The starting design was a nanobody, modelled with its three binding loops against a largely helical patch on a YolD-like family protein from Kurthia. Every structure and binding effect described here, however plausible, was computed and never measured.

Target sequence: MKEKCFDIAFTEEEVKEFLDLMDMEPKNNRQLPHMFPMIACKFAQELYIWSSPPILRKQNCIMYETMYVNHVYHVKIYITNPIKKRHIMYVQQIIKIYDEEKCLFEGESDLIWNDISSL

Starting nanobody: QWQLVESGGGLVQAGGSLRLSCTASGFLFRFSNFGWYRQTAGNEREWVAFIAVGGRTNYADSVKGRFTISRDNAKNTVYLQMNSLKPEDTAVYYCAADGVFSPTLPLYWGQGTPVTVSS

Predicted structure:
């Protein structure tokens, strides 16, 4: 099982752009929207040893405490419970985000790879 | 609203070079994964190159050592530098991107830019 760990900070401009994409009202505060930290999952692409990109089936997340722009967080992303059924691979991807040692955010994504053999 | 616009295609002699550009808007660019694909008449689109959020690249065997994908997050632009071009590289080249939370690639396509390599 592979794990990717890194530090990340989010900018006010990134939050504004995200809200615009989601057709949500702009906010003038420095707080991260509830689902926004899930975007750090995009750095996990290097964990996948399969040649094709995955398909996302389901995502969930919980923000335990308010998170802020321009604050550096520690991110851990790993995959669990890989199941191969015929030519389809199913995995669960977990993201946890910390301020120092305190976990502020958890998320999960159900991913599949269709037909990883030749086509 | 998202948009991917390719440019830089044209006619070139075998052994020559071209640089393709793909300008993206309506994406959180630094959190997006991008790829280049190509299509010849009567065939399915063929993957050419991939660049991850973190900058990791990967290439189809047919172009390794000749093509280089890169990104400039400040300009919201992905590039494909194509060197030592061969007649079999003749195709319409497409830029592709994944989604905001989804690592599924290709999810969005550009309009394509044609490349012709003459012998």
């Amino acid at each position: 099982m592979k794990e990717k760990c890194f530090d990340i900070a989010f900018t006010e401009e990134e939050v504004k752009e995200f809200l615009d994409l989601m057709d949500m009202e702009p906010k003038n505060n420095r707080q991260l929207p509830h689902m926004f930290p899930m975007i750090a999952c995009k750095f996990a692409q290097e964990l996948y040893i399969w040649s094709s990109p995955p398909i996302l089936r389901k995502q969930n997340c919980i923000m335990y405490e308010t998170m802020y722009v321009n604050h550096v967080y520690h991110v851990k992303i790993y995959i669990t419970n890989p199941i191969k059924k015929r030519h389809i691979m199913y995995v669960q991807q977990i993201i946890k985000i910390y301020d120092e040692e305190k976990c502020l955010f958890e998320g999960e994504s159900d991913l599949i790879w269709n037909d990883i053999s030749s086509l | 609203q998202w948009q991917l616009v390719e440019s830089g295609g044209g006619l070139v002699q075998a052994g020559g070079s071209l640089r393709l550009s793909c300008t993206a808007s309506g994406f959180l660019f630094r959190f997006s994964n991008f790829g280049w694909y190509r299509q010849t008449a009567g065939n399915e689109r063929e993957w050419v190159a991939f660049i991850a959020v973190g900058g990791r690249t990967n290439y189809a065997d047919s172009v390794k050592g000749r093509f280089t994908i890169s990104r400039d997050n400040a300009k919201n632009t992905v590039y494909l530098q194509m060197n030592s071009l061969k007649p079999e590289d003749t195709a319409v080249y497409y830029c592709a991107a994944d989604g905001v939370f989804s690592p599924t690639l290709p999810l969005y396509w550009g309009q394509g830019t044609p490349v012709t390599v003459s012998s």

Residues are numbered sequentially along each chain, without an antibody scheme. In CDR1, Leu28 and Phe31 lay against mostly hydrophobic target residues, while Arg30 formed a salt bridge with target Glu14. In CDR2, Phe50 touched target Gln45, and Val53 rested on target Lys42 and Phe43. CDR3 met that same lysine through a salt bridge from Asp98 and backbone hydrogen bonds from Gly99 and Val100, with Phe101, Pro103 and Thr104 making further contacts. Each variant was compared with the parent sequence, meaning the best design up to that point.

The first variant changed Phe31 to Trp, and computed binding went down sharply. The phenylalanine had nestled among target Ile8, Phe10, Glu14, Ile39 and Phe43, its backbone hydrogen-bonded to Lys42. With tryptophan, the nanobody could not be placed reliably, perhaps because the double ring was too large for that space.

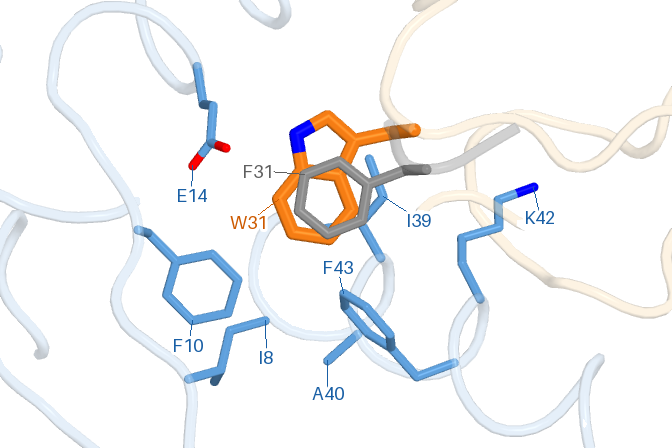
Phe31 to Trp, with the old side chain in gray, the new one in orange, and target residues including Phe10, Ile39 and Phe43 in blue. Each close-up shows one of several predicted models, with close polar atoms joined by dashes; the text goes by what most predictions agree on, which may be fewer bonds.

Changing Arg30 to Ser gave a variant that was inferior by the score. Arginine had reached both the carboxylate of target Glu14 and the backbone of Ala9, whereas the short, neutral serine held no lasting contact. A new hydrogen bond from binder Thr104 to the backbone of target Leu56 apparently did not compensate.

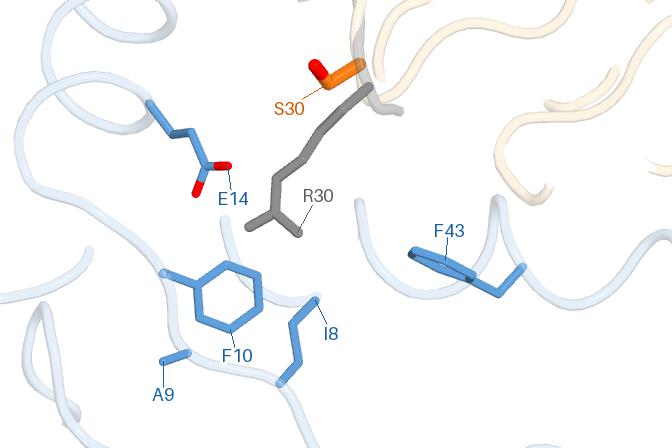
Arg30 to Ser, beside target Ala9 and Glu14.

When Arg30 to Ser was joined by Asn33 to Asp and Ser102 to Gly, computed binding fell a long way. Asp33 gained a salt bridge to target Lys42, and binder Asn58 bonded to the backbone of target Trp50. But the arginine's contacts went, as did the hydrogen bonds of binder Phe31 and Thr104 and the contact between Val100 and target Phe18. The drop exceeded that for serine alone, implicating one or both added substitutions.

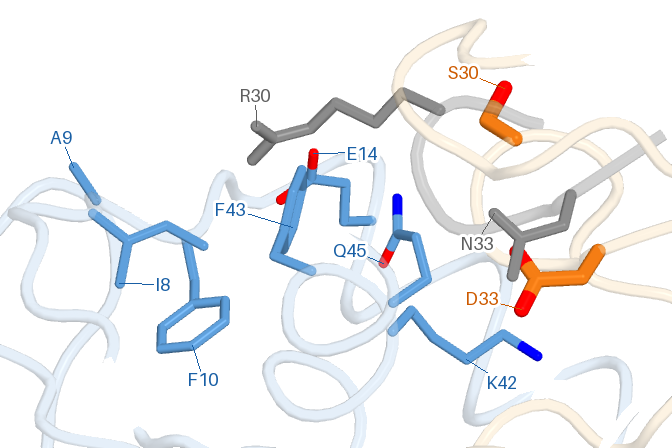
Arg30 to Ser and Asn33 to Asp, with target Glu14, Lys42 and Gln45.

Asp98 to Gly proved far inferior by the score. It removed the carboxylate that had paired with target Lys42, and no dependable binding arrangement emerged. The lost charge pair was a likely cause, though glycine may also have loosened CDR3.

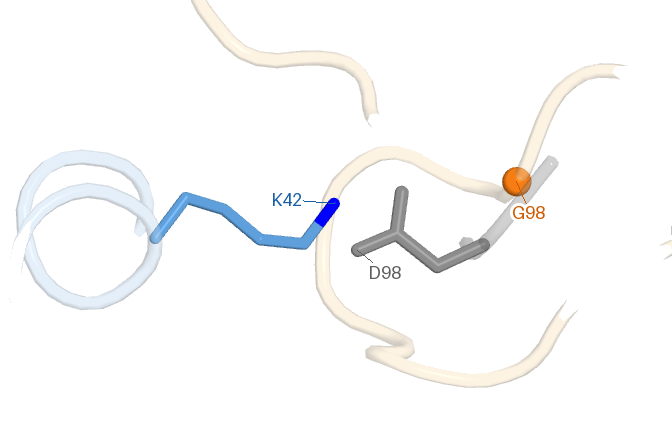
Asp98 to Gly, next to target Lys42.

Next came Arg30 to Phe, Phe31 to Tyr and Asn33 to Asp, which together sent computed binding steeply down. The modelled complex was too uncertain to read. Phenylalanine could not replace the salt bridge to target Glu14, and tyrosine would bring a hydroxyl into mostly nonpolar surroundings, but the effects could not be separated.

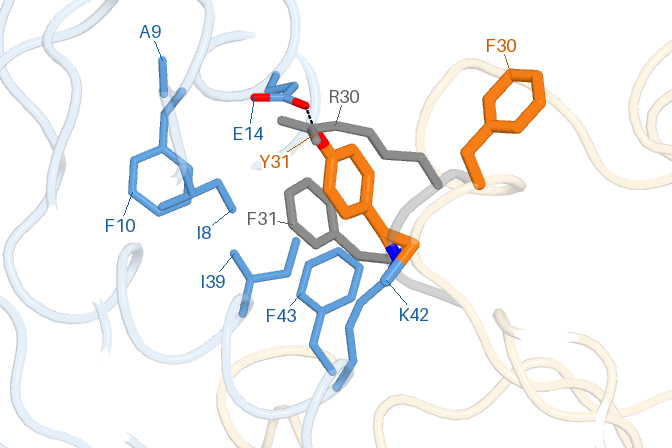
Phe31 to Tyr and Arg30 to Phe, near target Phe10, Glu14 and Phe43.

A variant with Phe31 to Lys, Phe50 to Asn and Phe101 to Pro was greatly inferior by the score. Each substitution removed an aromatic ring from the interface, including the one that had lain against target Phe18, Met35, Met38 and Ile39. The nanobody found no convincing position, plausibly because so much hydrophobic surface had gone.

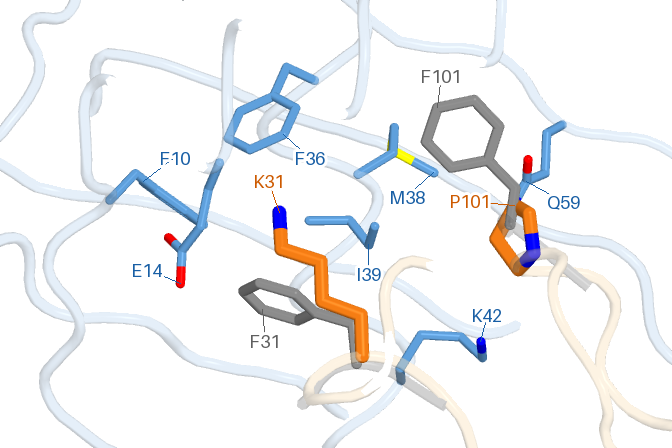
Phe101 to Pro and Phe31 to Lys, laid onto the parent's pose near target Phe10, Met38 and Ile39.

With Leu28 to Asp, Arg56 to His and Phe101 to Gly, computed binding dropped heavily. Binder Arg56 had only grazed the target, but Leu28 and Phe101 had both covered target Phe18 and Ile39. An aspartate at 28 might also be repelled by target Glu14 and Glu17, although there was no trustworthy structure to confirm this.

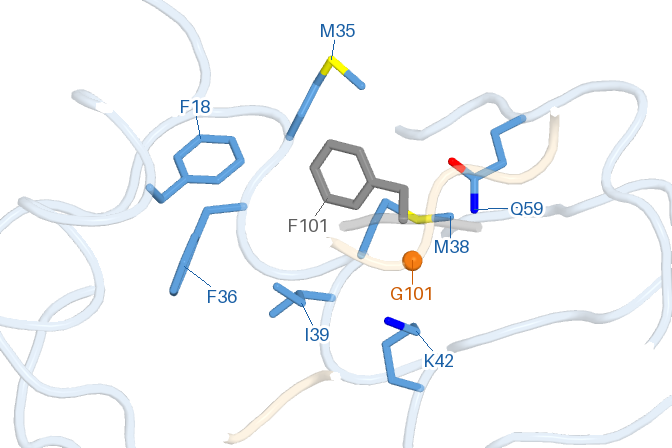
Phe101 to Gly, overlaid on the parent's pose with target Phe18, Met35, Met38 and Ile39.

Phe31 to Leu, on its own, lowered computed binding. Leucine still touched target Phe10, Ile39 and Phe43 and kept the backbone bond to Lys42, but it no longer reached Ile8 or Glu14. Taken with the tryptophan result, this suggested a site sensitive to size and shape, which leucine underfilled and tryptophan overfilled.

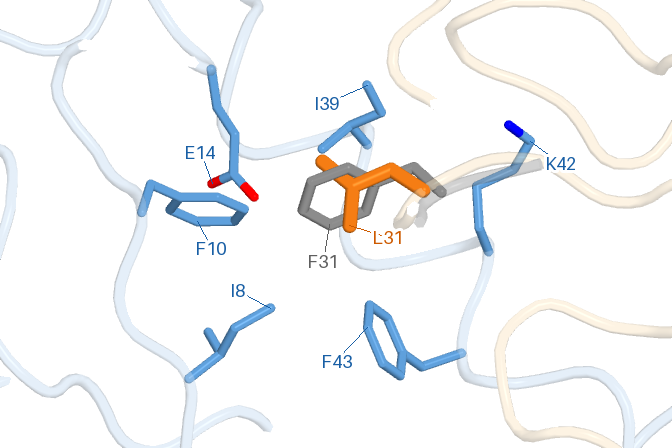
Phe31 to Leu, among target Ile8, Phe10, Ile39 and Phe43.

The substitution of Asp98 to Ile took computed binding far down. Isoleucine could offer no salt bridge to target Lys42, and the placement of the nanobody became uncertain. Since tiny glycine and bulky isoleucine fared alike, the missing negative charge was the simplest explanation.

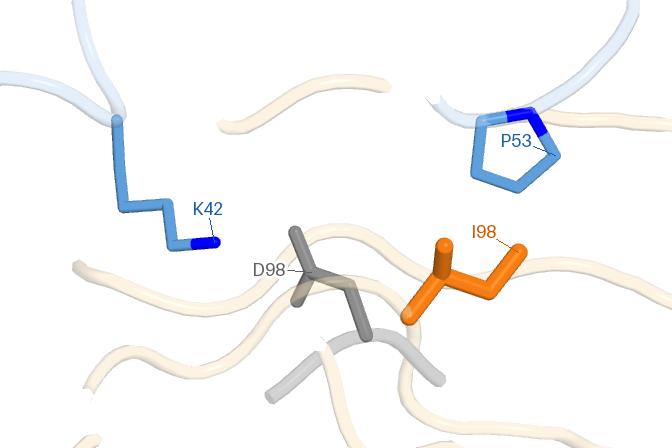
Asp98 to Ile, with target Lys42 and Pro53.

Combining Arg30 to Lys, Asn33 to Pro and Gly54 to Phe produced a variant much inferior by the score, with no reliable model of the complex. Lysine preserved the charge at 30, and the other two positions had only brushed the target, so the old contacts explained little. Proline at 33, or a large ring replacing glycine, may have distorted a loop.

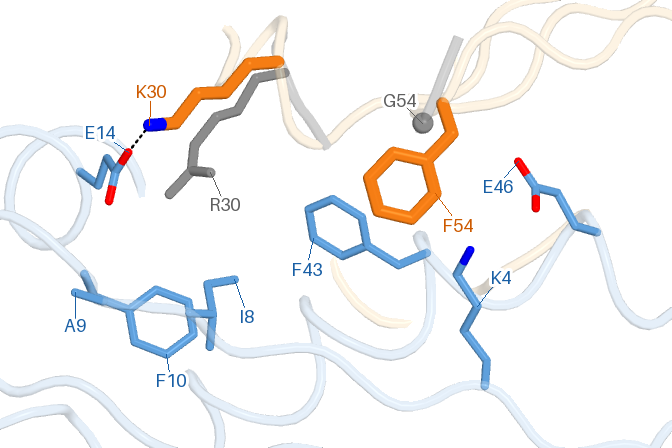
Arg30 to Lys and Gly54 to Phe, near target Ala9, Glu14 and Glu46.

Val53 to Pro, Arg56 to Gly and Val100 to Pro together left computed binding essentially unchanged. Binder Pro53 rested on target Lys42 and Phe43 as valine had, and position 56 remained marginal. Pro100 kept the backbone bond to target Lys42 while trading contact with Phe18 for Leu21. Such similar contacts fitted the level outcome, and the parent sequence was retained.

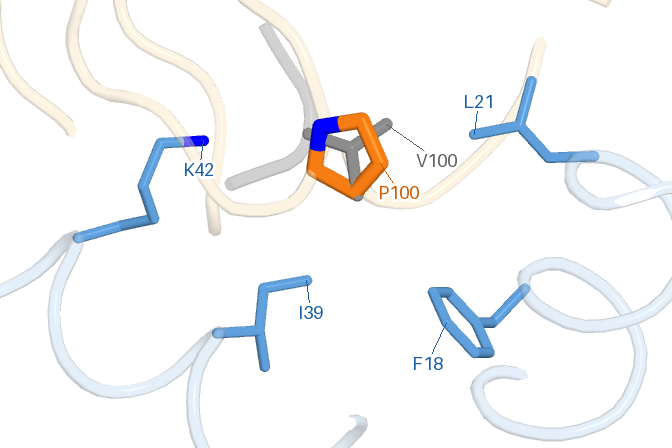
Val100 to Pro, beside target Phe18, Leu21 and Lys42.

Arg30 to His was inferior by the score. Histidine made a hydrogen bond to target Glu14, but the salt bridge and the bond to the backbone of Ala9 were gone. Being shorter and mostly uncharged at neutral pH, it seemed able to do only part of the arginine's job.

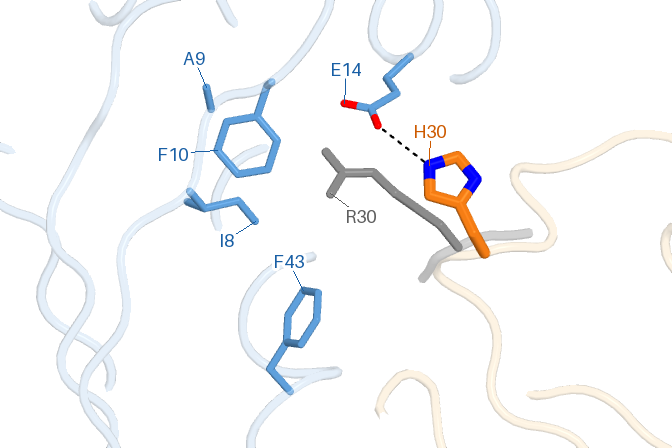
Arg30 to His, with target Ala9, Phe10 and Glu14.

Grouping Arg30 to His with Ser102 to Gly and Pro103 to Leu brought computed binding down as well. Leu103 kept the proline's contacts with target Pro54 and Leu111 and added Gln45, while Gly102 hardly met the target. His30 now merely leaned on target Glu14, and binder Phe31 lost touch with target Ile8. Losing the arginine could have been enough to explain the decline.

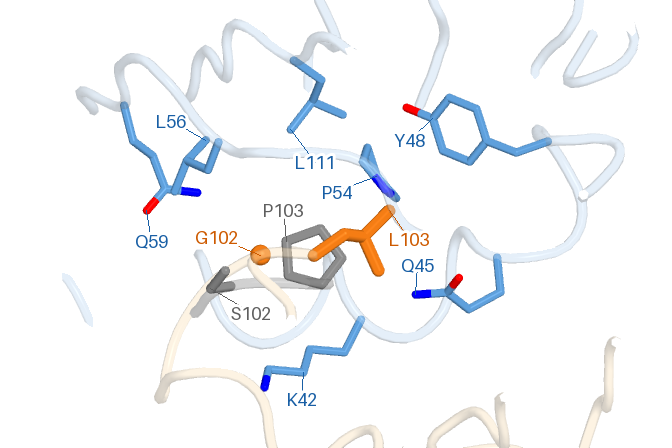
Pro103 to Leu and Ser102 to Gly, near target Lys42, Gln45, Pro54 and Leu111.

The next variant carried Val53 to Pro, Arg56 to Gly and Thr104 to Gly, and computed binding went up. Binder Pro53 again sat on target Lys42 and Phe43, and Gly56 had no stable contact. Gly104 gave up the threonine's hydrogen bond to the backbone of target Pro54, but the backbone of neighbouring Pro103 gained one to target Gln45. Glycine's flexibility may have let CDR3 settle differently, although that substitution was never tested alone. All three were carried forward into the new parent sequence.

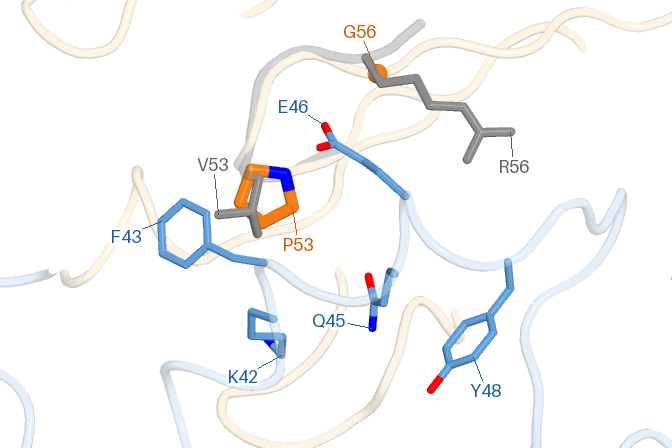
Val53 to Pro and Arg56 to Gly, with target Lys42, Phe43 and Gln45.

On that background, Leu28 to Lys, Phe101 to Met and Leu105 to Ile made a variant far inferior by the score. No credible complex was obtained. Binder Leu105 had scarcely met the target, so the likelier causes were a charge at 28 and the loss of the ring at 101, both beside target Phe18.

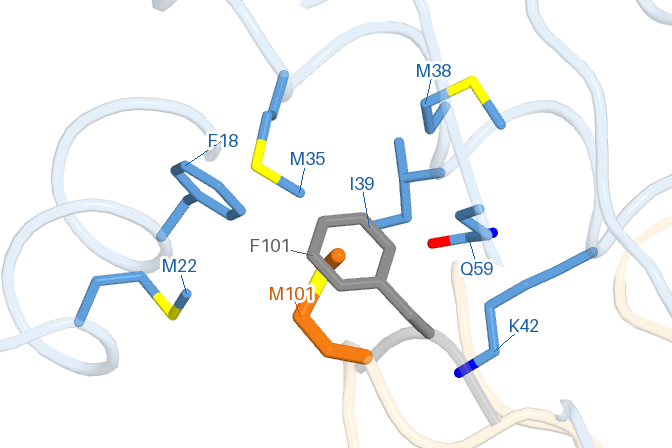
Phe101 to Met, among target Phe18, Met35 and Met38.

Changing binder Pro53 to Lys caused a large fall in computed binding. Proline had fitted against target Lys42 and Phe43, whereas the lysine variant could not be positioned with any certainty. A long, positively charged side chain might have crowded that spot and repelled the target's own lysine.

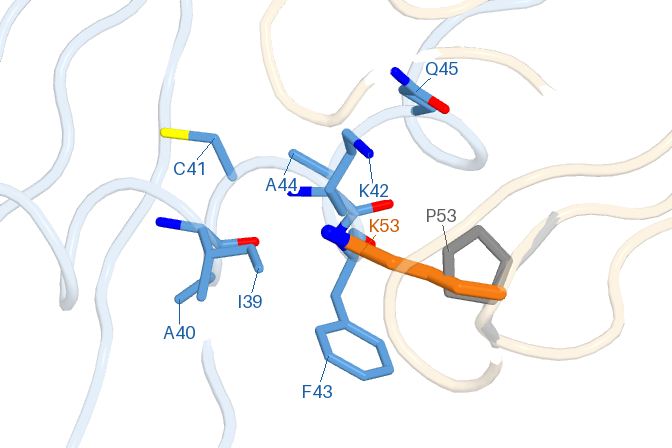
Binder Pro53 to Lys, laid onto the parent's pose by target Lys42, Phe43 and Gln45.

Binder Pro53 to Gln was inferior to the parent sequence by the score. Glutamine kept the contacts with target Lys42 and Phe43 and added a hydrogen bond to the Lys42 backbone, and the nanobody gained contacts with target Leu21 and Met22. However, Phe101 lost target Ile39, and Pro103 lost its bond to target Gln45. The longer side chain may have shifted the interface at the expense of CDR3.

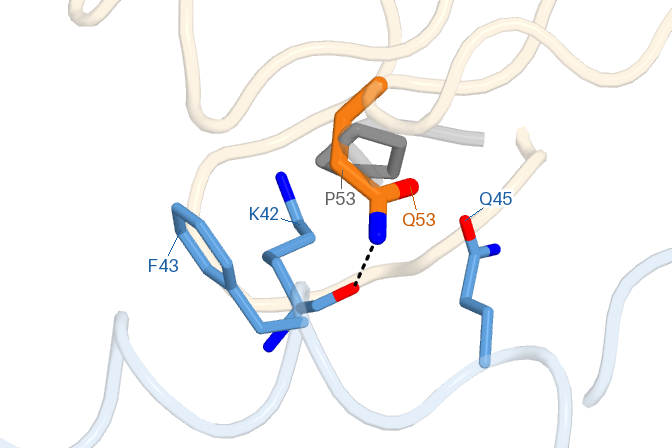
Binder Pro53 to Gln, against target Lys42, Phe43 and Gln45.

Gly56 to Arg, a return to the starting residue, was superior by the score. Where glycine had made no lasting contact, arginine now hydrogen-bonded to the backbone of target Gln45, and binder Trp2 took over from Leu28 in touching target Leu21. The arginine's reach probably helped, which suggested that the earlier gain had come despite its removal. This variant became the parent sequence.

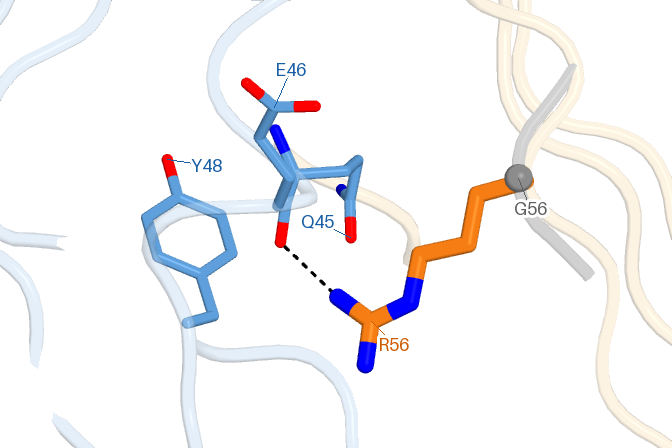
Gly56 to Arg, near target Gln45, Glu46 and Tyr48.

With Arg30 to Tyr, Phe31 to Met and Phe101 to Asn, computed binding plunged. These substitutions removed the charge partner of target Glu14 and the rings that had lain against target Phe43 and Phe18. The model gave no clear binding mode, and any of the three could have contributed.

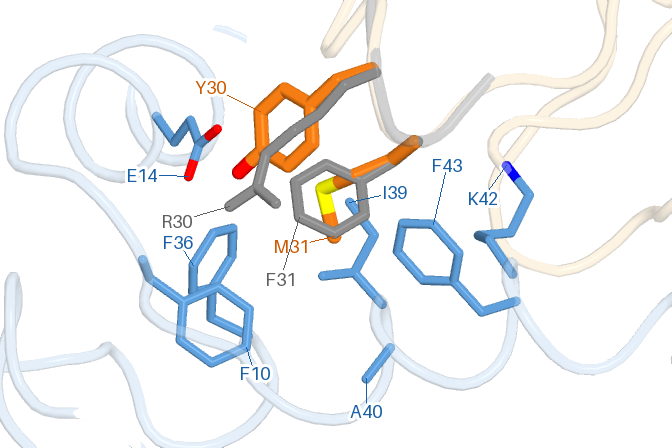
Phe31 to Met and Arg30 to Tyr, superimposed on the parent's pose with target Phe10, Glu14 and Phe43.

The best design overall was therefore the one with Arg56 restored. It differed from the start only by Val53 to Pro and Thr104 to Gly, yet it was far superior by the score, and its interface was predicted with confidence.

Final nanobody: QWQLVESGGGLVQAGGSLRLSCTASGFLFRFSNFGWYRQTAGNEREWVAFIAPGGRTNYADSVKGRFTISRDNAKNTVYLQMNSLKPEDTAVYYCAADGVFSPGLPLYWGQGTPVTVSS

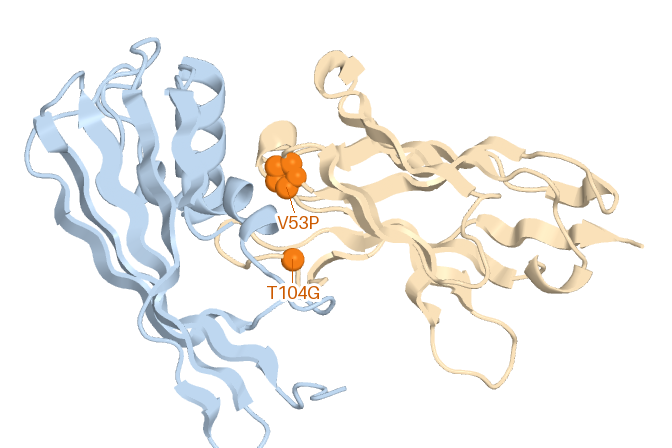
The whole final complex, with the target in pale blue, the binder in pale orange, and the side chains that differ from the start as orange spheres.

What, then, did this target want? The predictions favored a binder that surrounded target Lys42, with a negative charge at Asp98 and backbone hydrogen bonds from Phe31, Gly99, Val100 and Ser102. They favored phenylalanine at 31 against target Ile8, Phe10, Ile39 and Phe43, and long arginines at 30 and 56 to reach target Glu14 and the backbone of Gln45. Hydrophobic Leu28 and Phe101 around target Phe18 also looked worth keeping, though they were only ever changed alongside other residues. A compact proline at binder position 53 and a flexible glycine at 104 were favored as a pair.

The things to avoid, by the same predictions, were removing the acid at 98, putting a shorter neutral residue at 30, going larger or smaller than phenylalanine at 31, and placing a long polar side chain at 53, above all a positively charged one.